Variants of a minibinder against a Streptomyces S1 motif domain-containing protein

The starting design was a helical minibinder of 76 residues that had no reliably predicted position on its target, an S1 motif domain-containing protein from Streptomyces. All structures and effects on binding were computed, not measured.

Target: MTFSDHQELDVTVVAVAPVGARVEVGGVAGFIDQVMHASWWDESVAPPRIGDEIHVVVLDADREPPRMSALQRDIEIAQRLRGTRSV

Starting design: SSEAWFDKQMKTLLSTVRELAKDYPSEESRKLLESIEKGYEEFRKAPSLEKKREILEKMLIELRKFYDILEKVIFQ

This is the structural model for those sequences.
Amino acid sequence: MTFSDHQELDVTVVAVAPVGARVEVGGVAGFIDQVMHASWWDESVAPPRIGDEIHVVVLDADREPPRMSALQRDIEIAQRLRGTRSV
Amino acid sequence: SSEAWFDKQMKTLLSTVRELAKDYPSEESRKLLESIEKGYEEFRKAPSLEKKREILEKMLIELRKFYDILEKVIFQ
Repeated sequence: MTFSDHQELDVTVVAVAPVGARVEVGGVAGFIDQVMHASWWDESVAPPRIGDEIHVVVLDADREPPRMSALQRDIEIAQRLRGTRSV
Repeated sequence: SSEAWFDKQMKTLLSTVRELAKDYPSEESRKLLESIEKGYEEFRKAPSLEKKREILEKMLIELRKFYDILEKVIFQ
């Protein structure tokens, strides 16, 4: 399974550390920095836990593992970029 | 308030980054930590939420570099 920049997907949290969360989908790893999750910005949002399914967008597919964001603003930007390509 | 929440999050982040830099020392992580700490002092002294946001956006670049170094060590 190969990811592309701006791709949206649902991933599962498999490990949590102070710097962020490791996630997986289809046996392929990804990483979400702690500042790329809403819980860093909003005290009403629970931090990620192992087993959580999170909707994300790929920020840097060329990184190993790929860097992803769960921030709504990053998802909306990716949607606009993909939407303008299809028109 | 949103400003108080951001101050708390930044203090917690800095505490975490300092402890990780102590556990996994390198010239790169030390320089990045210094840059992050300078950014926090500017953030704290900024006169408006708009300026605080600008400083934070610049700090995110350095934070990503710092986490890239540590992620390779922690999640190999």

Each variant was made from, and compared with, the reference, meaning the best design up to that point. Residues belong to the binder unless assigned to the target.

The first variant, F6L+L56F+L70F, changed one residue in helix 1 and two in helix 3, none with dependable contacts. It ranked higher and became the reference. L6 and F56 lay against target W40 and W41, F56 also reached target V35, and F70 had no consistent partner. Covering the tryptophans probably helped the binder settle, although no edit was tested alone.

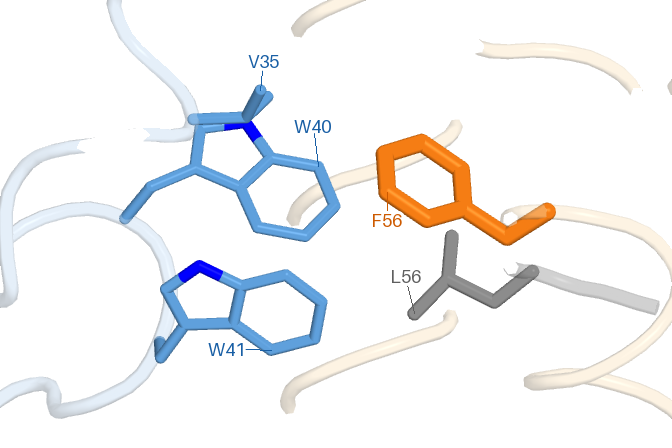
L56F beside target V35, W40 and W41, with the old side chain gray, the new one orange and target residues blue. Dashes in these pictures mark polar contacts in a single prediction; the description keeps to bonds found in a majority of the models.

F56Y+E71I altered that phenylalanine and a helix 3 glutamate that formed salt bridges with target R22 and R63 and rested on target F31 and P65. The variant was predicted to bind far worse and had no reliable placement. Losing the salt bridges or adding a hydroxyl at a nonpolar contact may have unsettled it.

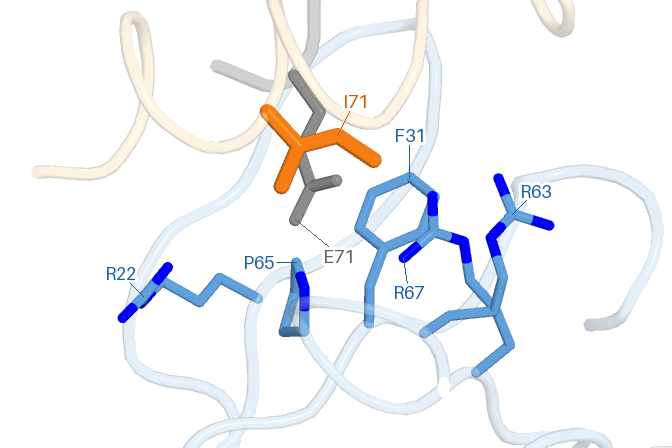
E71I near target R22, F31, R63, P65 and R67.

D7N+T12K replaced two helix 1 residues that lacked regular contact with the target. Predicted binding strengthened greatly, and both edits were kept. K12 lay along target W40 and hydrogen-bonded to its backbone, while N7 remained unengaged. Helix 1 was also repositioned: W5 lost contacts, Q9 met target W41 and T16 hydrogen-bonded to target W40. Lysine's length plausibly suited the large ring, but its contribution was not isolated.

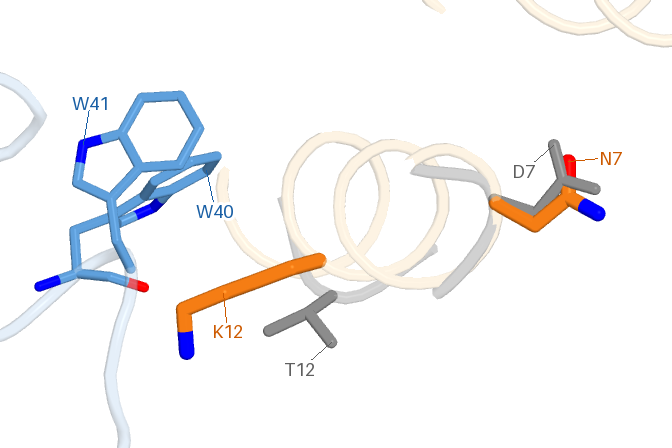
T12K and D7N near target W40 and W41, with the old binder superimposed on the new pose.

Y24F+R64Q+K72L came next. Y24, in a loop, touched target P18. In helix 3, R64 paired with target D33 and contacted target V35, M36 and R67, while K72 hydrogen-bonded to the backbone of target E64. The combination ranked far lower. F24 and L72 had no lasting partners, Q64 retained only target R67, and K12 left target W40, so several losses could have contributed.

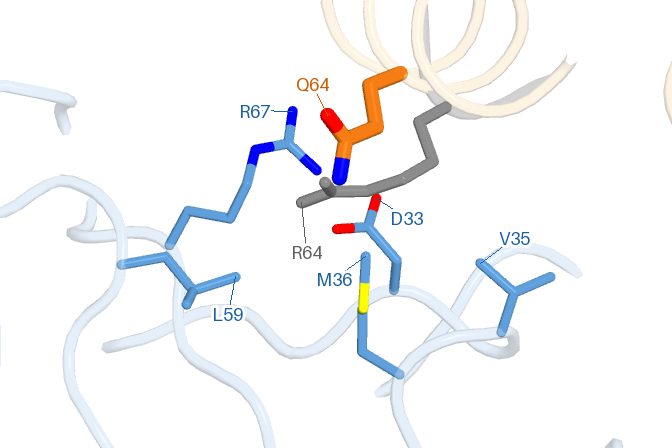
R64Q among target D33, V35, M36, L59 and R67.

F70L restored the original leucine where phenylalanine only grazed target V19. This edit was predicted to be helpful and was carried forward. L70 packed against the valine, suggesting that a branched aliphatic chain fitted there better than a ring.

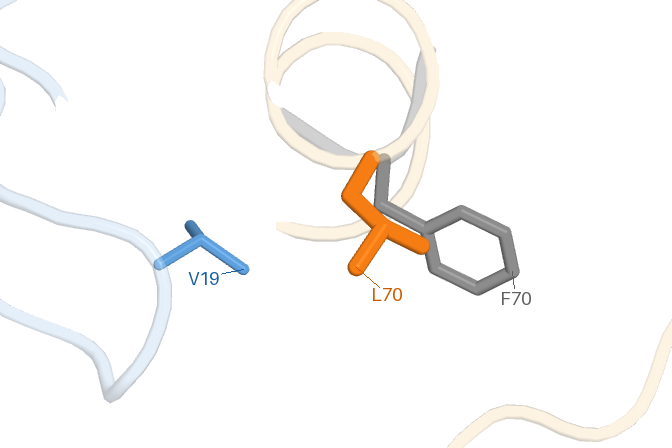
F70L beside target V19.

In F56Y+L60V, both original helix 3 residues touched target W41, and L60 also met target V35. The ranking was essentially unchanged, and the reference stayed. Y56 kept its contact and hydrogen-bonded to target W40, whereas the shorter V60 reached only target V35. Tyrosine could therefore be accommodated at 56, at least in this later setting.

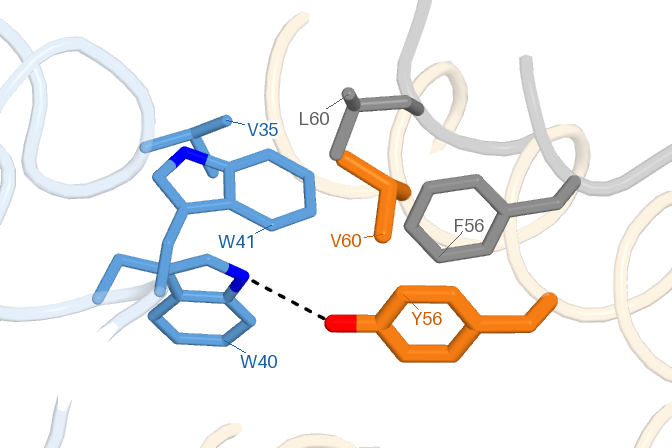
F56Y and L60V with target V35, W40 and W41.

Q9K+R64K substituted the glutamine resting on target W41 and the arginine paired with target D33. The pair was predicted to weaken binding sharply. K9 kept its contact and added a backbone hydrogen bond, but K64 touched only target V35. Positive charge alone apparently could not replace arginine's broad guanidinium group.

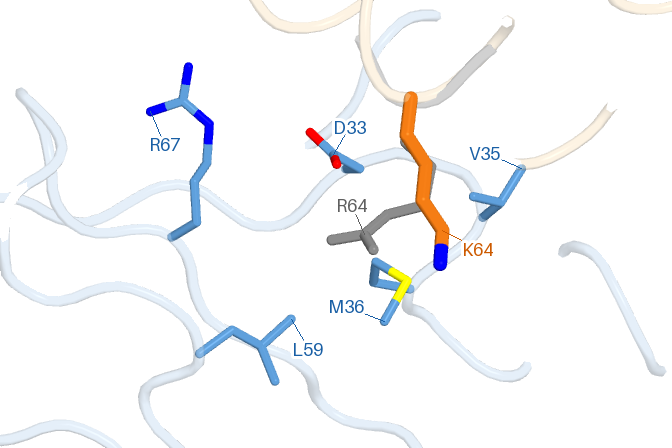
R64K among target D33, V35, M36, L59 and R67.

L13I changed a helix 1 leucine lying on target W40. The edit was predicted to be harmless, without displacing the reference. I13 scarcely reached the ring, but T16 and L63 now packed against it, perhaps compensating.

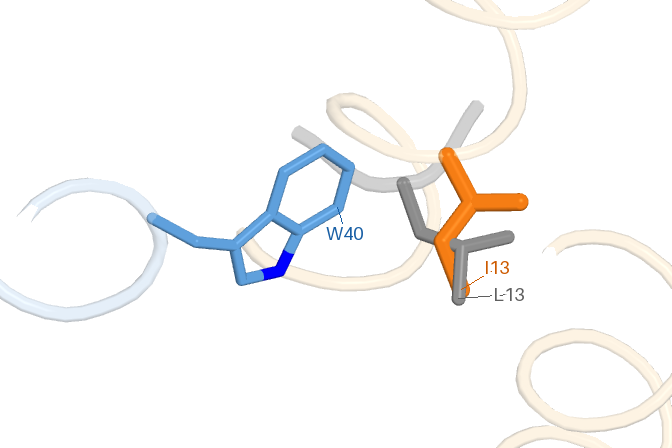
L13I next to target W40.

K12Q+L20V+Y67N involved the lysine on target W40, a helix 1 leucine brushing target V19, and a helix 3 tyrosine spanning target V19, F31, D33, Q34 and V35. It ranked much lower. Q12 preserved the lysine's contacts and V20 met target P18. N67 hydrogen-bonded to target V19, D33 and Q34 but no longer covered target F31 or V35. The polar bonds may have been a poor exchange for nonpolar packing.

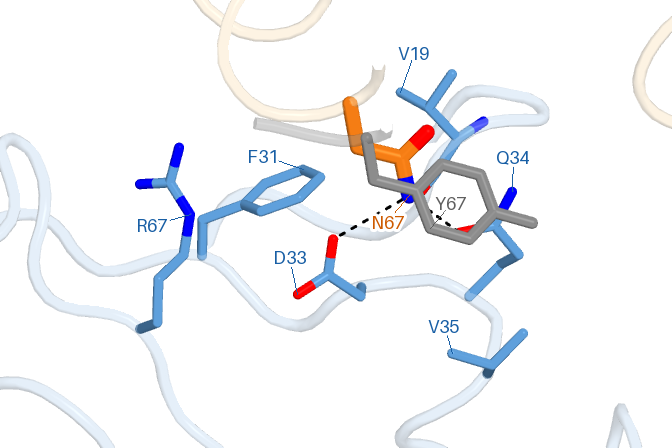
Y67N with target V19, F31, D33, Q34, V35 and R67.

F56R+I74M replaced the phenylalanine on target W41 and a helix 3 isoleucine on target V19. Much weaker binding was predicted. M74 spread over target A17, P18 and V19, but R56 left the tryptophan and sat near the like-charged target R73, and L60 lost its packing. The new charge and missing ring at 56 were the likelier cause.

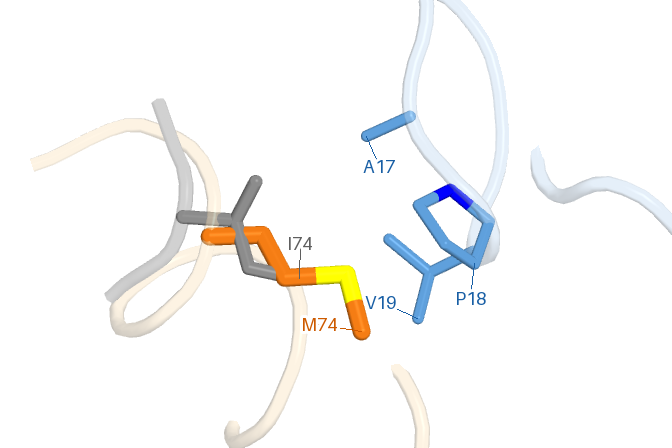
I74M beside target A17, P18 and V19.

L70R put a charged residue in place of the leucine on target V19. This single edit was predicted to be very harmful. The binder no longer had a dependable position, probably because a nonpolar surface offered nothing to offset the cost of burying a charge.

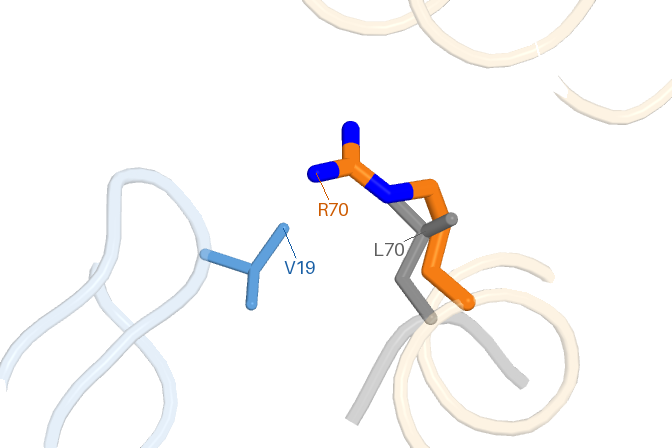
L70R near target V19.

Q9M+L70N changed the glutamine on target W41 and the same leucine. The variant was predicted to bind worse. M9 still lay on the tryptophan, whereas N70 had no steady partner, again suggesting that target V19 favored a hydrophobic neighbor.

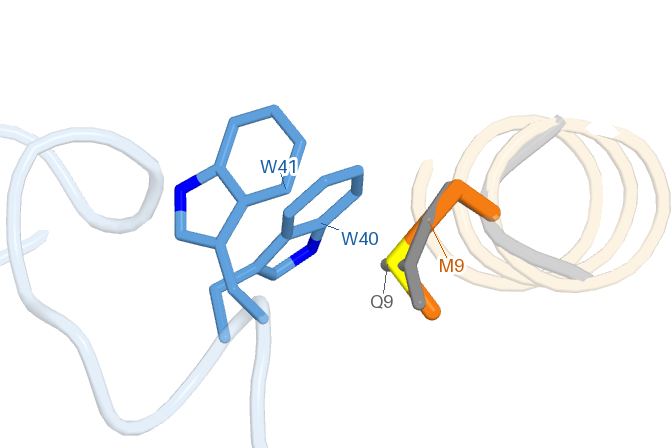
Q9M with target W40 and W41.

Y67V+E71M replaced the tyrosine hydrogen-bonded to target Q34 and the glutamate bridging target R22 and R63. It ranked higher and became the reference. V67 packed on target V19, F31 and D33, M71 stayed on target F31 and P65, and L60 gained target W40. The salt bridges at 71 disappeared, as did that between R64 and target D33. Nonpolar packing around target F31 seemingly made up for them.

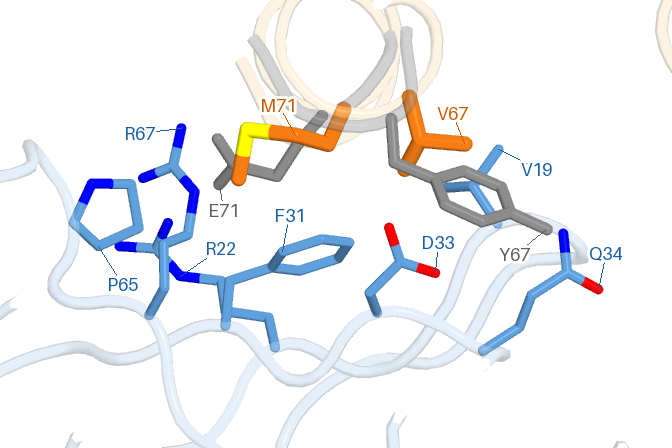
Y67V and E71M with target V19, R22, F31, D33, Q34, P65 and R67.

L20R+R64A altered a leucine in marginal contact with target V19 and Q34, and the arginine, which now rested on target V35 and M36. Predicted binding was far worse. R20 hydrogen-bonded to the backbone of target P18, but A64 made only glancing contacts, and F56 and L60 left target W40. Arginine's packing may thus have mattered even without its salt bridge.

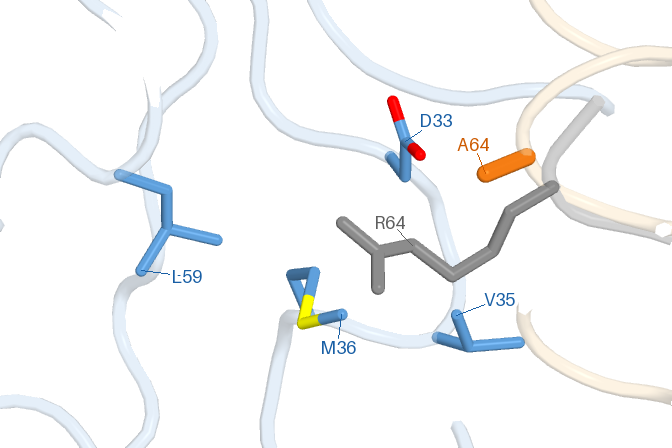
R64A near target D33, V35, M36 and L59.

V67L+M71E changed the two residues that shared target F31. The variant ranked about level with the reference and was not adopted. E71 and R64 regained their salt bridges, while L67 and F75 lost contact with target F31. The polar gains and packing losses may have cancelled.

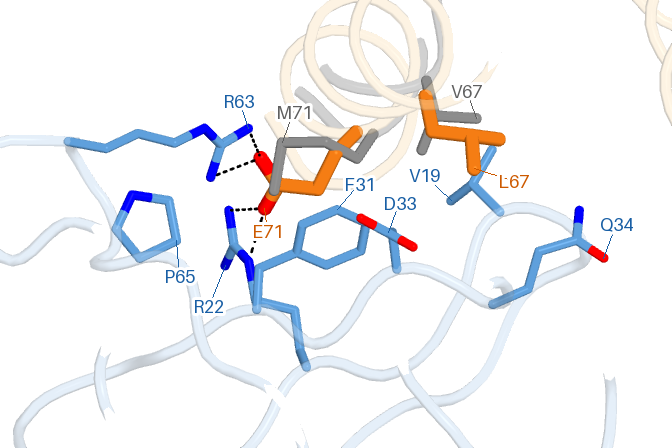
M71E and V67L with target V19, R22, F31, D33, Q34, R63 and P65.

V67H+I74N introduced polar side chains at two positions packed against target V19. The pair was predicted to weaken binding. H67 hydrogen-bonded to target Q34 but missed target F31, and N74 moved to target A17. Poorer hydrophobic coverage was a plausible explanation.

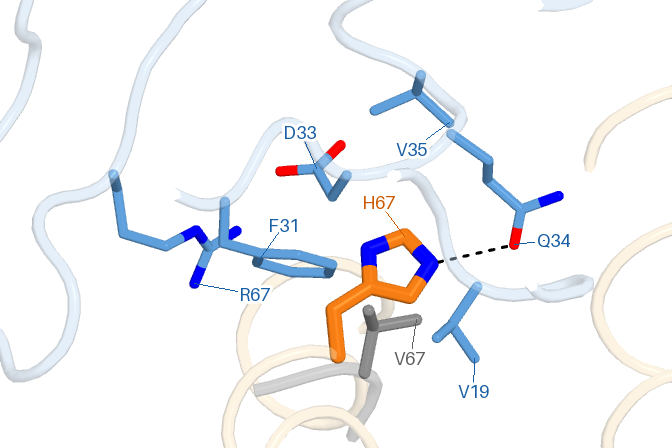
V67H with target V19, F31, D33, Q34, V35 and R67.

L13I+R64H+M71E changed the leucine on target W40, the arginine on target V35 and M36, and the methionine on target F31 and P65. It ranked far lower. I13 kept its contact and E71 formed both salt bridges, while H64 hydrogen-bonded to target D33 but missed target M36. Because L13I and M71E had each appeared in neutral variants, R64H was the main suspect.

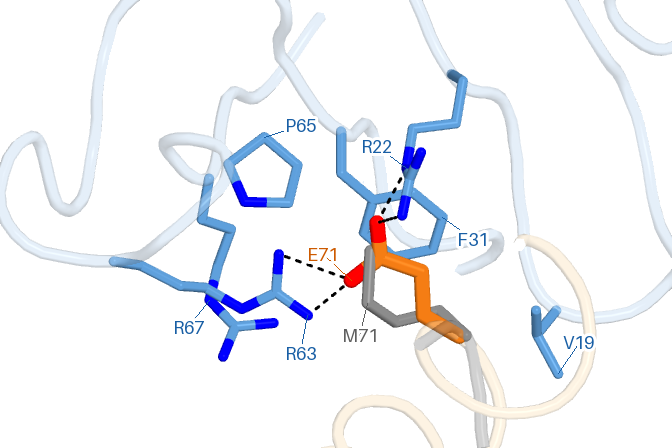
M71E with target V19, R22, F31, R63, P65 and R67.

The best design was therefore the Y67V+E71M variant, which differed from the start by F6L+D7N+T12K+L56F+Y67V+E71M. It ranked far higher than the starting design, and its interface was predicted with confidence.

Final design: SSEAWLNKQMKKLLSTVRELAKDYPSEESRKLLESIEKGYEEFRKAPSLEKKREIFEKMLIELRKFVDILMKVIFQ

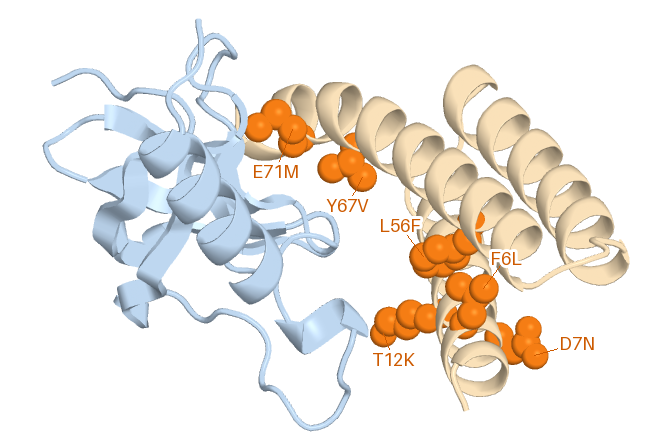
The final complex, with the target pale blue, the binder pale orange and side chains that differ from the start as orange spheres.

Overall, the predictions favored covering two largely nonpolar areas of the target. At target W40 and W41, they favored an aromatic residue at 56 alongside L60, with W5, Q9, K12 and L13 packing from helix 1 and T16 supplying a hydrogen bond. Around target V19 and F31, they favored aliphatic side chains at 67, 70 and 74, with F75 extending over target A15, V16 and A17. Position 71 accepted methionine or glutamate. Between the two areas, arginine was preferred at 64, reaching target V35 and M36. Salt bridges from K8 to target E43 and from D68 to target R63 and R67 completed the interface, though neither position was edited.

The clearest edit to avoid was arginine at 70. Variants that replaced R64, put arginine at 56, or placed asparagine or histidine at 67 or asparagine at 70 or 74 also ranked lower, although each carried other edits. New hydrogen bonds generally did not rescue predicted binding when packing was lost.